A methionine flanked by aromatic side chains, with lysines and arginines in the surrounding loops, marks the site this antibody Fv is modelled against. The target is a bacterial cytotoxin of the colicin E3/pyocin S6 family, possibly a single domain of it.

Target: MAAVSVAAASGMVKDSSLSKMNGRDVYKEKNGYLFALDTQHGRFEMVNPKNGRHLGEFDFDFNKTKPADKNGSHDLKVR

Starting design: VH: EVQLVESGGGLVQPGGSLRLSCAASGYTSDNYIMNWVRQAPGKGLEWMGWIDTDDSTTIYADSVKGRFTFSLDTSKSTAYLQMNSLRAEDTAVYYCAREGYDTHFDYWGQGTLVTVSS VL: DIQMTQSPSSLSASVGDRVTITCKASQNIMILLAWYQQKPGKAPKALIYSADSLESGVPYRFSGSGSGTDFTLTISSLQPEDFATYYCQQHYTEPDTFGQGTKVEIK

Computed backbone of the complex, before any changes:
């Protein structure tokens, strides 16, 4: 199933500016939290919109599958 | 280690003003979100808003908007809470608290008591 | 605004007991829930962030679980130093809101 279909069904919208800035698909949910698509593993990386820090990895059913990676490797540029 | 120390609490009459300080030490990084939280005697915790130490952006809870102002002196690693038009219901212990990785509050000061009474 | 409802409001327990405290959000907050411990006259102390992540220096007998609207803090074997008031907090949307607290007392 395409990540675009999952994002749309969940009420998320692709953020073109953040996607371009980070070189990957970034979706924004209604309160501003970010979900970056991990196409290699078919998952989302949730990110804090205020500081760009990784908050955890989620499957396409939005179950948390891994805790936050605090080493910065999954952080996003948000400004 | 990170430490937050509030000061400036005391007794003030209704309608008065008071400025609280939150001095931060032990930080190795420059930017964080500083939150203010208060607790009326015998009551739970009430979020009051935050200030971003990077660009001084502020957000206020409705209960204090217009009467309270957050500010910074980054040269002293200190955040300020200016309280104006104080009311009896503002009587509380006032805490500053730093946002952690996921926007929860990982470090709290010990609080400073503000008493508003005639 | 998101309402946070804790249960129970208070409980009495013995050292060694398993204690469970629940927190219910009035709407979906995903995993953006923290747990704090507060002892009389002291500031709150963070225990759990992101619903289930243990804060550094917090004993392993504390654990959190849940997502969406229903969350649980568990103390697997209550110790004398665990008698305190516990608060949950949502930080998904502003204003941040706290549960009303759960006081854990020694029996």
């Amino acid at each position: 199933m395409a990540a675009v279909s999952v994002a749309a069904a969940s009420g998320m919208v692709k953020d073109s500016s953040l996607s371009k800035m980070n070189g990957r698909d970034v979706y924004k949910e209604k309160n501003g939290y970010l979900f970056a698509l991990d196409t290699q593993h078919g998952r989302f990386e949730m990110v804090n919109p205020k500081n760009g820090r990784h908050l955890g990895e989620f499957d396409f059913d939005f179950n948390k599958t891994k805790p936050a990676d605090k080493n910065g490797s999954h952080d996003l540029k948000v400004r | 280690e990170v430490q937050l120390v509030e000061s400036g609490g005391g007794l003030v009459q209704p309608g008065g003003s008071l400025r609280l300080s939150c001095a931060a030490s032990g930080y190795t990084s420059d930017n964080y979100i500083m939150n203010w939280v208060r607790q009326a005697p015998g009551k739970g915790l009430e979020w009051m808003g935050w200030i971003d130490t990077d660009d001084s952006t502020t957000i206020y809870a409705d209960s204090v908007k217009g009467r309270f102002t957050f500010s910074l002196d980054t040269s002293k690693s200190t955040a300020y809470l200016q309280m104006n038009s104080l009311r009896a219901e503002d009587t509380a212990v006032y805490y500053c608290a730093r946002e952690g990785y996921d926007t929860h509050f990982d470090y709290w000061g010990q609080g400073t008591l503000v008493t508003v009474s005639s | 605004d998101i309402q946070m409802t804790q249960s129970p409001s208070s409980l009495s327990a013995s050292v060694g007991d398993r204690v469970t405290i629940t927190c219910k959000a009035s709407q979906n907050i995903m995993i953006l829930l923290a747990w704090y411990q507060q002892k009389p006259g002291k500031a709150p102390k963070a225990l759990i962030y992101s619903a289930d992540s243990l804060e550094s220096g917090v004993p392993y007998r504390f654990s959190g679980s849940g997502s969406g609207t229903d969350f649980t803090l568990t103390i697997s074997s209550l110790q004398p130093e665990d008698f305190a008031t516990y608060y949950c907090q949502q930080h998904y949307t502003e204003p941040d809101t706290f549960g009303q607290g759960t006081k854990v007392e020694i029996k």

The structures and every change in binding come from prediction, not measurement. Numbering is sequential along each chain. Antibody residues are labelled heavy or light, and residues without that label are the target's. Each variant is built on, and compared with, the best design so far, called the template.

## Heavy 101 and light 50

Heavy Y101G + light S50W is predicted to destabilize the complex severely. In the template, heavy Tyr101 of CDR-H3 lies against Arg53 and Lys70 and hydrogen-bonds to the Lys70 backbone, while the backbone of light Ser50 in CDR-L2 bonds to Lys64. The variant cannot be placed reliably. Tryptophan may crowd the interface, or glycine may loosen the loop.

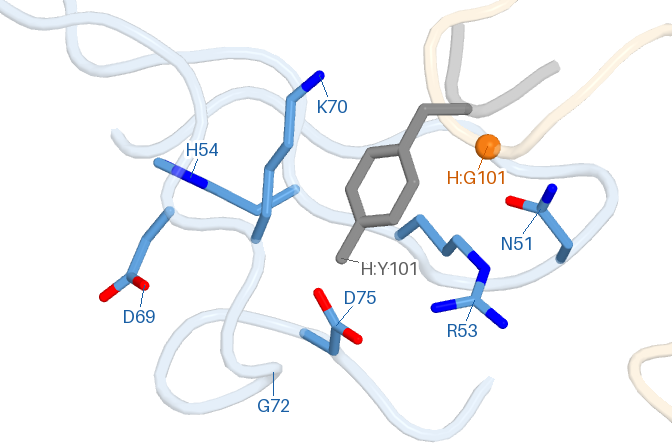
Heavy Y101G near Arg53, His54 and Lys70, with the old side chain gray, the new one orange and target residues blue. Throughout, dashed lines are the polar contacts of just the one model drawn; only those that persist from model to model count as bonds in the text.

## Light 31, 49 and 50

With light I31V + Y49V + S50Y, predicted binding is sharply reduced. Light Ile31 in CDR-L1 normally touches Phe58 and Lys64, and the framework residue light Tyr49 both packs and hydrogen-bonds with Lys70. Valine cannot make that side-chain bond, and light 50 again receives a bulky ring. Without a dependable pose, these possible causes stay unresolved.

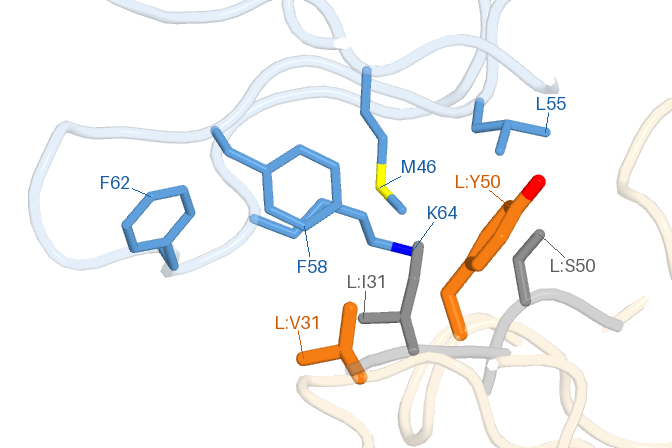
Light I31V and S50Y near Phe58, Phe62 and Lys64.

## Heavy 33 and light 29

Heavy I33T + light I29V leaves predicted binding essentially unchanged. Neither isoleucine holds a steady target contact. The new threonine in CDR-H1 only grazes Lys50, the valine stays uninvolved, and light Met30 loses its contact with Tyr33. These peripheral positions seem to tolerate trimming, but the template stays.

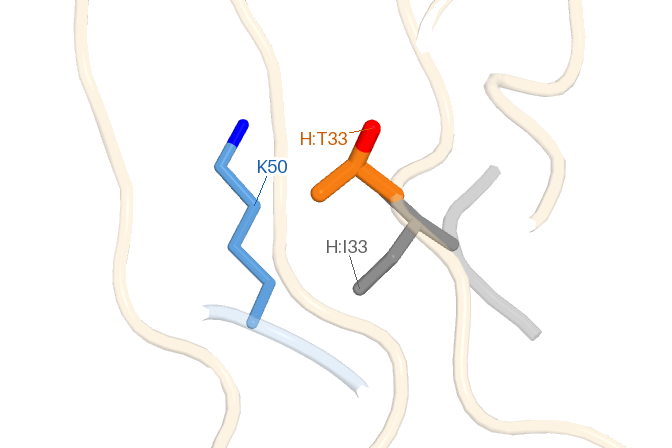
Heavy I33T beside Lys50.

## Heavy 102 and light 92

Heavy D102I + light Y92K ranks far lower. Heavy Asp102 only brushes Asn48 and Leu55, but light Tyr92 in CDR-L3 rests against Glu29, Asn31 and Tyr33 and hydrogen-bonds to the first two. Lysine could in principle pair with Glu29, yet no convincing complex emerges. The lost ring is the likelier cause, though the edits are not separated.

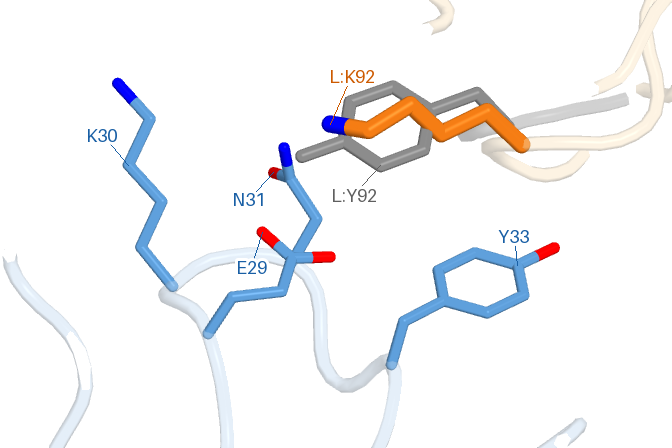
Light Y92K near Glu29, Asn31 and Tyr33.

## Heavy 101 and light 52

Heavy Y101D + light D52R is computed to be unfavorable. The first edit removes the ring lying on Arg53 and Lys70. The second reverses the charge of light Asp52, the CDR-L2 salt-bridge partner of Lys64. Repulsion between arginine and lysine is plausible, but the pose is too uncertain to show it.

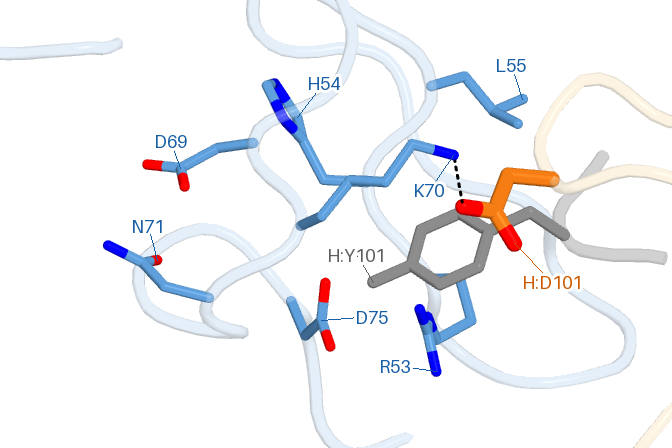
Heavy Y101D near Arg53, His54 and Lys70.

## Light 30 and 92

For light M30V + Y92K, the predicted effect is strongly negative. Light Met30 in CDR-L1 reaches across Glu29, Tyr33, Phe35 and Met46, a largely hydrophobic surface that the shorter valine may cover poorly. With light Tyr92 also gone, neighbouring contacts are disturbed together, and the variant finds no reliable placement.

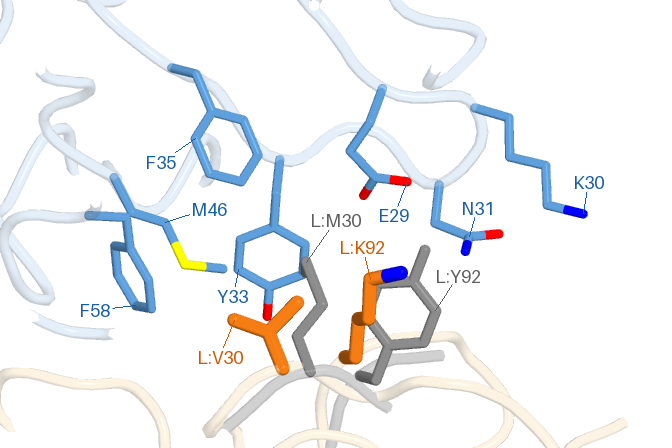
Light M30V and Y92K near Glu29, Asn31, Tyr33, Phe35 and Met46.

## Heavy 99 and 101

Heavy E99D + Y101A ranks about level with the template, which is kept. The shorter acid at heavy 99 loses the salt bridge to Lys50. Alanine still touches Arg53 but gives up Lys70, which now pairs with heavy Asp102. That new bridge may offset the losses. Evidently the ring at heavy 101 is dispensable in this setting.

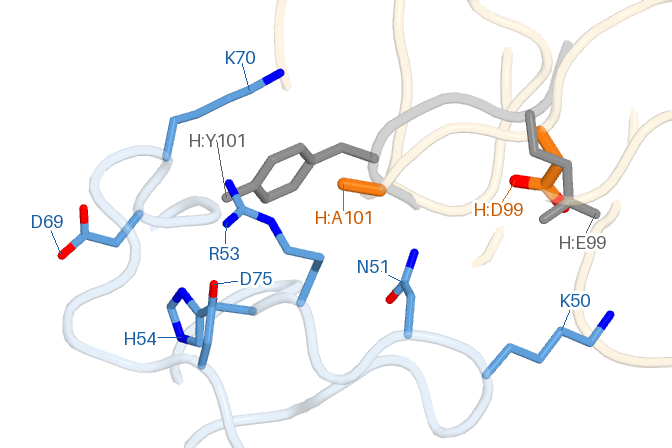
Heavy E99D and Y101A near Lys50, Arg53 and Lys70.

## Heavy 103 and light 92

Predicted binding falls steeply with heavy T103E + light Y92L. Heavy Thr103 in CDR-H3 sits at the fringe of Tyr33, Asn48 and Lys50, where a longer, charged side chain may not fit. Leucine keeps hydrophobic bulk at light 92 but lacks the flat ring and hydroxyl that suit Glu29 and Asn31. Both explanations are tentative, since the pose is unresolved.

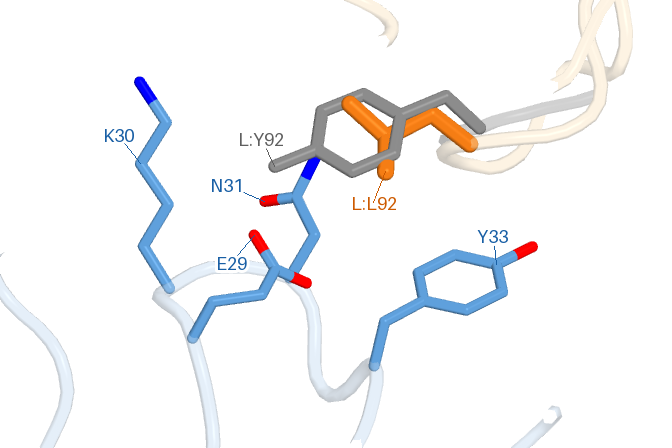
Light Y92L, laid onto the template's pose, near Glu29, Asn31 and Tyr33.

## Heavy 50 and light 52

Heavy W50D + light D52Y is predicted to destabilize the complex greatly. Heavy Trp50 in CDR-H2 hardly reaches Lys50, though its bulk may support the surrounding loops. Tyrosine at light 52 removes the charge that pairs with Lys64. No trustworthy pose results, so nothing suggests that the new acid at heavy 50 compensates.

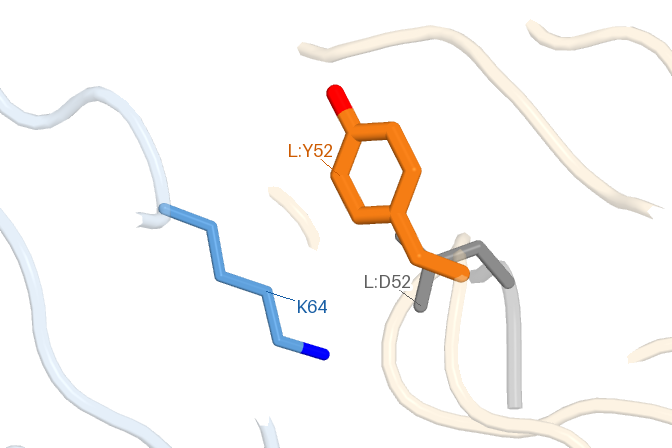
Light D52Y beside Lys64.

## Light 32 and 92

Light L32A + Y92G ranks lower. Light Leu32 in CDR-L1 packs against Tyr33 and Met46, and light Tyr92 also leans on Tyr33. Cutting both back probably strips much of the cover from that target ring, although the variant's own contacts cannot be read with confidence.

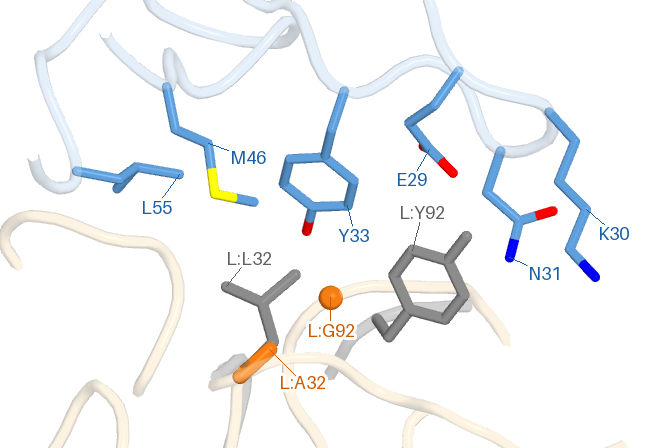
Light L32A and Y92G, laid onto the template's pose, near Glu29, Asn31, Tyr33 and Met46.

## Heavy 101 and light 94

Heavy Y101E + light E94W is computed to be highly unfavorable, with no well-defined pose. Glutamate replaces the ring facing Arg53 and Lys70, and tryptophan removes the CDR-L3 salt bridge to Lys50. Since alanine was tolerated at heavy 101, suspicion leans toward light 94, without proof.

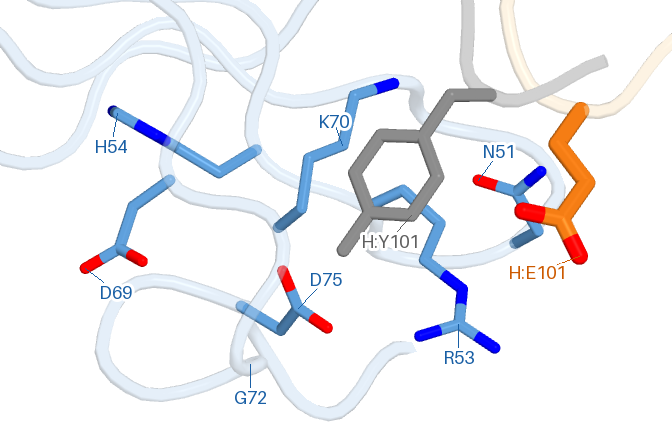
Heavy Y101E near Arg53, His54 and Lys70.

## Heavy 50, 54 and 100

The predicted effect of heavy W50F + D54E + G100V is negative. Heavy Asp54 in CDR-H2 pairs with Arg79, and glutamate preserves its charge. Heavy Trp50 and Gly100 only skim Lys50 and Asn51, respectively. The old contacts explain little and the new ones are uncertain, though a branched valine could strain CDR-H3.

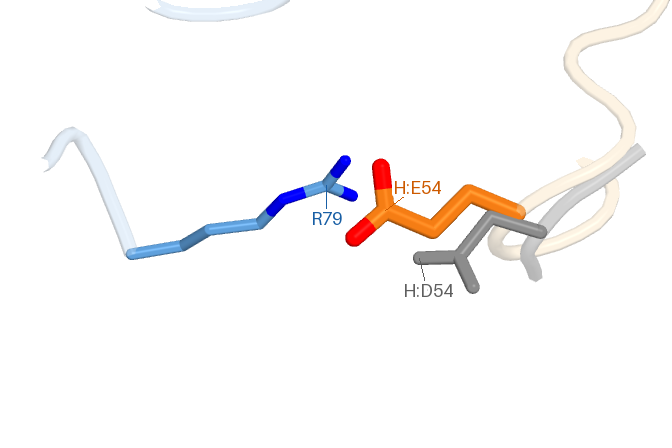
Heavy D54E, laid onto the template's pose, beside Arg79.

## Heavy 54 and light 30

Heavy D54Y + light M30I is predicted to stabilize the complex and becomes the template. Heavy 54 trades its salt bridge for packing against Arg79, whose flat guanidinium group suits an aromatic partner. Light Ile30 keeps Met46 and picks up Phe58, leaving Glu29, Tyr33 and Phe35. Heavy Tyr101 also gains backbone-mediated hydrogen bonds with Asn48, Asn51 and His54. The benefit may be spread across the interface, and neither edit can claim it alone.

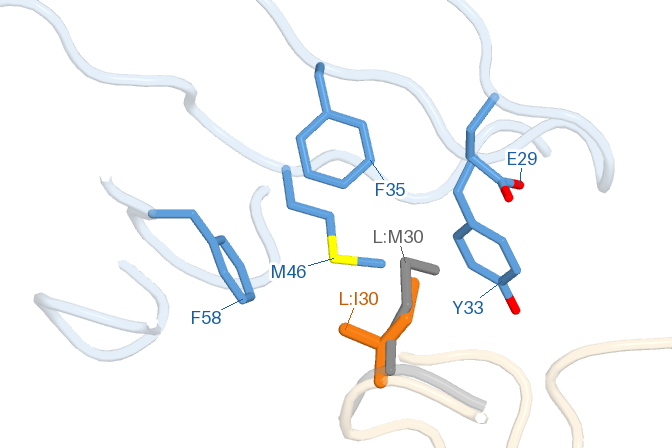
Light M30I among Glu29, Tyr33, Phe35, Met46 and Phe58.

## Heavy 103, light 30 and light 53

With heavy T103N + light I30F + light S53E, predicted binding is improved, and all three edits carry forward. Heavy Asn103 keeps the hydrogen bond to Tyr33 that threonine makes in the template. Light Phe30 spans Glu29, Phe35 and Met46 but leaves Phe58. In CDR-L2, light Glu53 replaces an idle serine, forming a salt bridge with Lys64 and a hydrogen bond to the Ala68 backbone.

Heavy Ile33 now packs against Lys50, while light Ile31 loses Lys64. An aromatic ring on the hydrophobic patch and an extra acid by a lysine could both contribute.

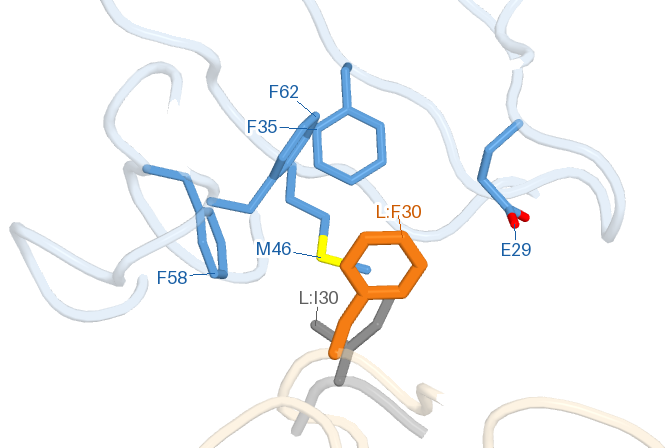
Light I30F among Glu29, Phe35, Met46, Phe58 and Phe62.

## Heavy 101 and light 93

Heavy Y101F + light T93S ranks higher and is the new template. Without the hydroxyl, the heavy 101 ring keeps Arg53 and Lys70 and adds Leu55 and Ala68, while its backbone bonds to Asn48 as well as Asn51. Light 93 in CDR-L3 only grazes Asn31 either way. Hydrogen bonds from light Glu53 to Ala68 and light Tyr92 to Asn31 are lost. Broader packing may explain the gain, though phenylalanine is not tested alone.

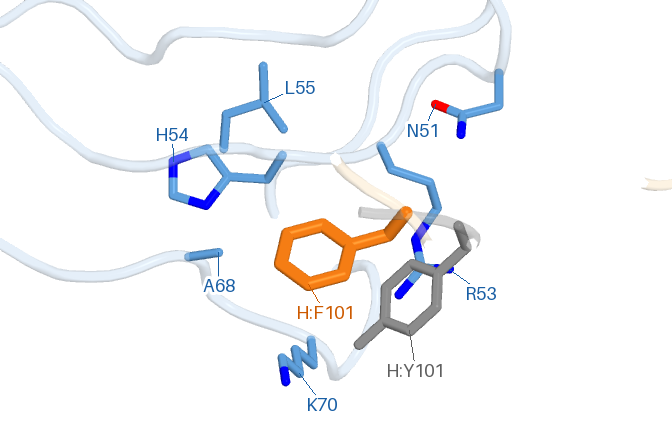
Heavy Y101F near Asn51, Arg53, Leu55, Ala68 and Lys70.

## Heavy 33 and 101

Heavy I33V + F101D is computed to be roughly neutral, so the template stands. Valine retreats to a glancing contact with Lys50. Aspartate gives up Leu55, Ala68 and Lys70, but keeps the backbone bonds to Asn48 and Asn51 and adds a salt bridge to its packing on Arg53. Light Tyr49 stops packing against Lys70. Charge pairing apparently can substitute for ring packing here.

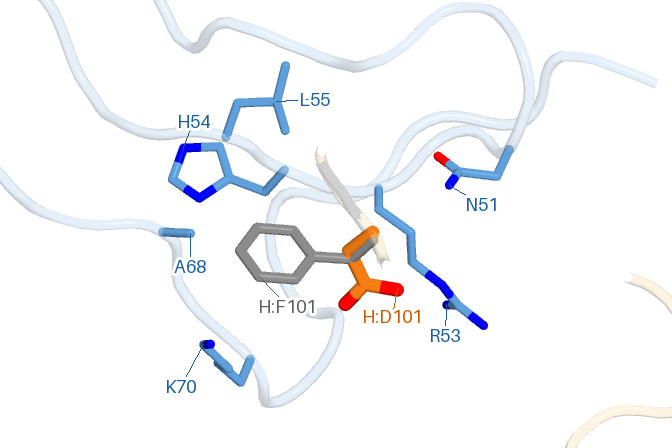
Heavy F101D near Asn51, Arg53, Leu55, Ala68 and Lys70.

## Light 32 and 52

Light L32P + D52E sharply reduces predicted binding and is dropped. The contacts do not explain why. Proline still touches Tyr33 and Met46, glutamate still pairs with Lys64, and light Tyr92 and Ser93 gain hydrogen bonds to Asn31. Only the packing of light Tyr49 on Lys70 disappears. Proline may strain CDR-L1, or the longer acid may fit less well.

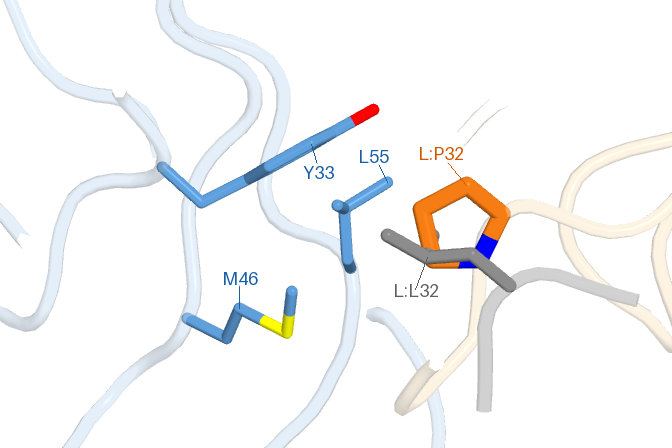
Light L32P near Tyr33, Met46 and Leu55.

## Heavy 103, light 30 and light 31

Heavy N103V + light F30I + light I31A makes little predicted difference and is not kept. Heavy 103 exchanges hydrogen bonds with Tyr33 and Asn48 for packing on Leu55. Light Ile30 retains Met46 and takes Phe58 in place of Glu29, Phe35 and Phe62, and light Ala31 still reaches Phe58.

Heavy Phe101 loses Leu55, Ala68 and Lys70. In return, heavy Asp102 pairs with Lys70, light Glu53 meets Pro67 and light Tyr92 meets Lys30. The exchanges appear to cancel.

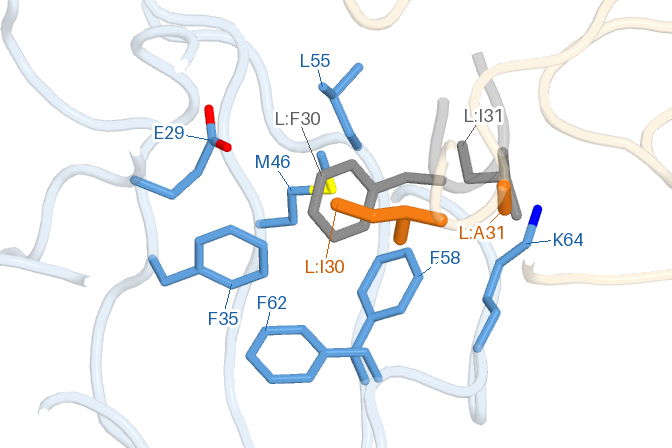
Light F30I and I31A near Phe35, Met46, Phe58 and Phe62.

## The resulting design

The best design carries heavy D54Y + Y101F + T103N and light M30F + S53E + T93S. Its predicted binding is greatly improved over the start, and its interface is modelled with moderate confidence.

Final design: VH: EVQLVESGGGLVQPGGSLRLSCAASGYTSDNYIMNWVRQAPGKGLEWMGWIDTYDSTTIYADSVKGRFTFSLDTSKSTAYLQMNSLRAEDTAVYYCAREGFDNHFDYWGQGTLVTVSS VL: DIQMTQSPSSLSASVGDRVTITCKASQNIFILLAWYQQKPGKAPKALIYSADELESGVPYRFSGSGSGTDFTLTISSLQPEDFATYYCQQHYSEPDTFGQGTKVEIK

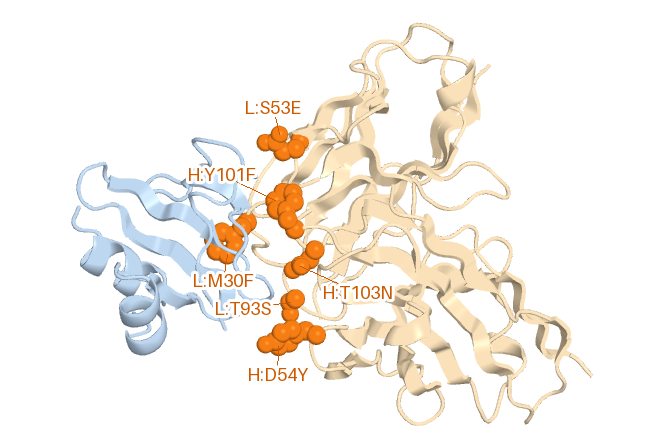
The whole final complex, with the target pale blue, the binder pale orange and side chains that differ from the start as orange spheres.

## What the target wants

The predictions favor hydrophobic cover over the strand residues Tyr33, Phe35, Met46 and Phe58. Phenylalanine or isoleucine serves at light 30, alongside leucine at light 32 and isoleucine, or apparently alanine, at light 31. Tyrosine at light 92 offers both packing and hydrogen bonding around Glu29, Asn31 and Tyr33. Every variant replacing it ranks lower, though always with a second edit.

For the basic loops, the predictions favor acids and aromatic rings. Light Asp52 and Glu53 pair with Lys64, heavy Glu99 and light Glu94 with Lys50, and heavy Asp52 with Arg79. Heavy Tyr54 lies against Arg79 and light Tyr49 against Lys70. Heavy 101 is more permissive: the best design has phenylalanine, but alanine and aspartate each appear in a neutral variant. Heavy 103 accommodates a compact side chain, with asparagine bonding to Tyr33 and Asn48.

The changes to avoid, all inferred from combined edits, are large rings at light 50 or 94, alanine or proline at light 32, glutamate at heavy 103, and replacement of light Tyr92, light Asp52 or heavy Trp50.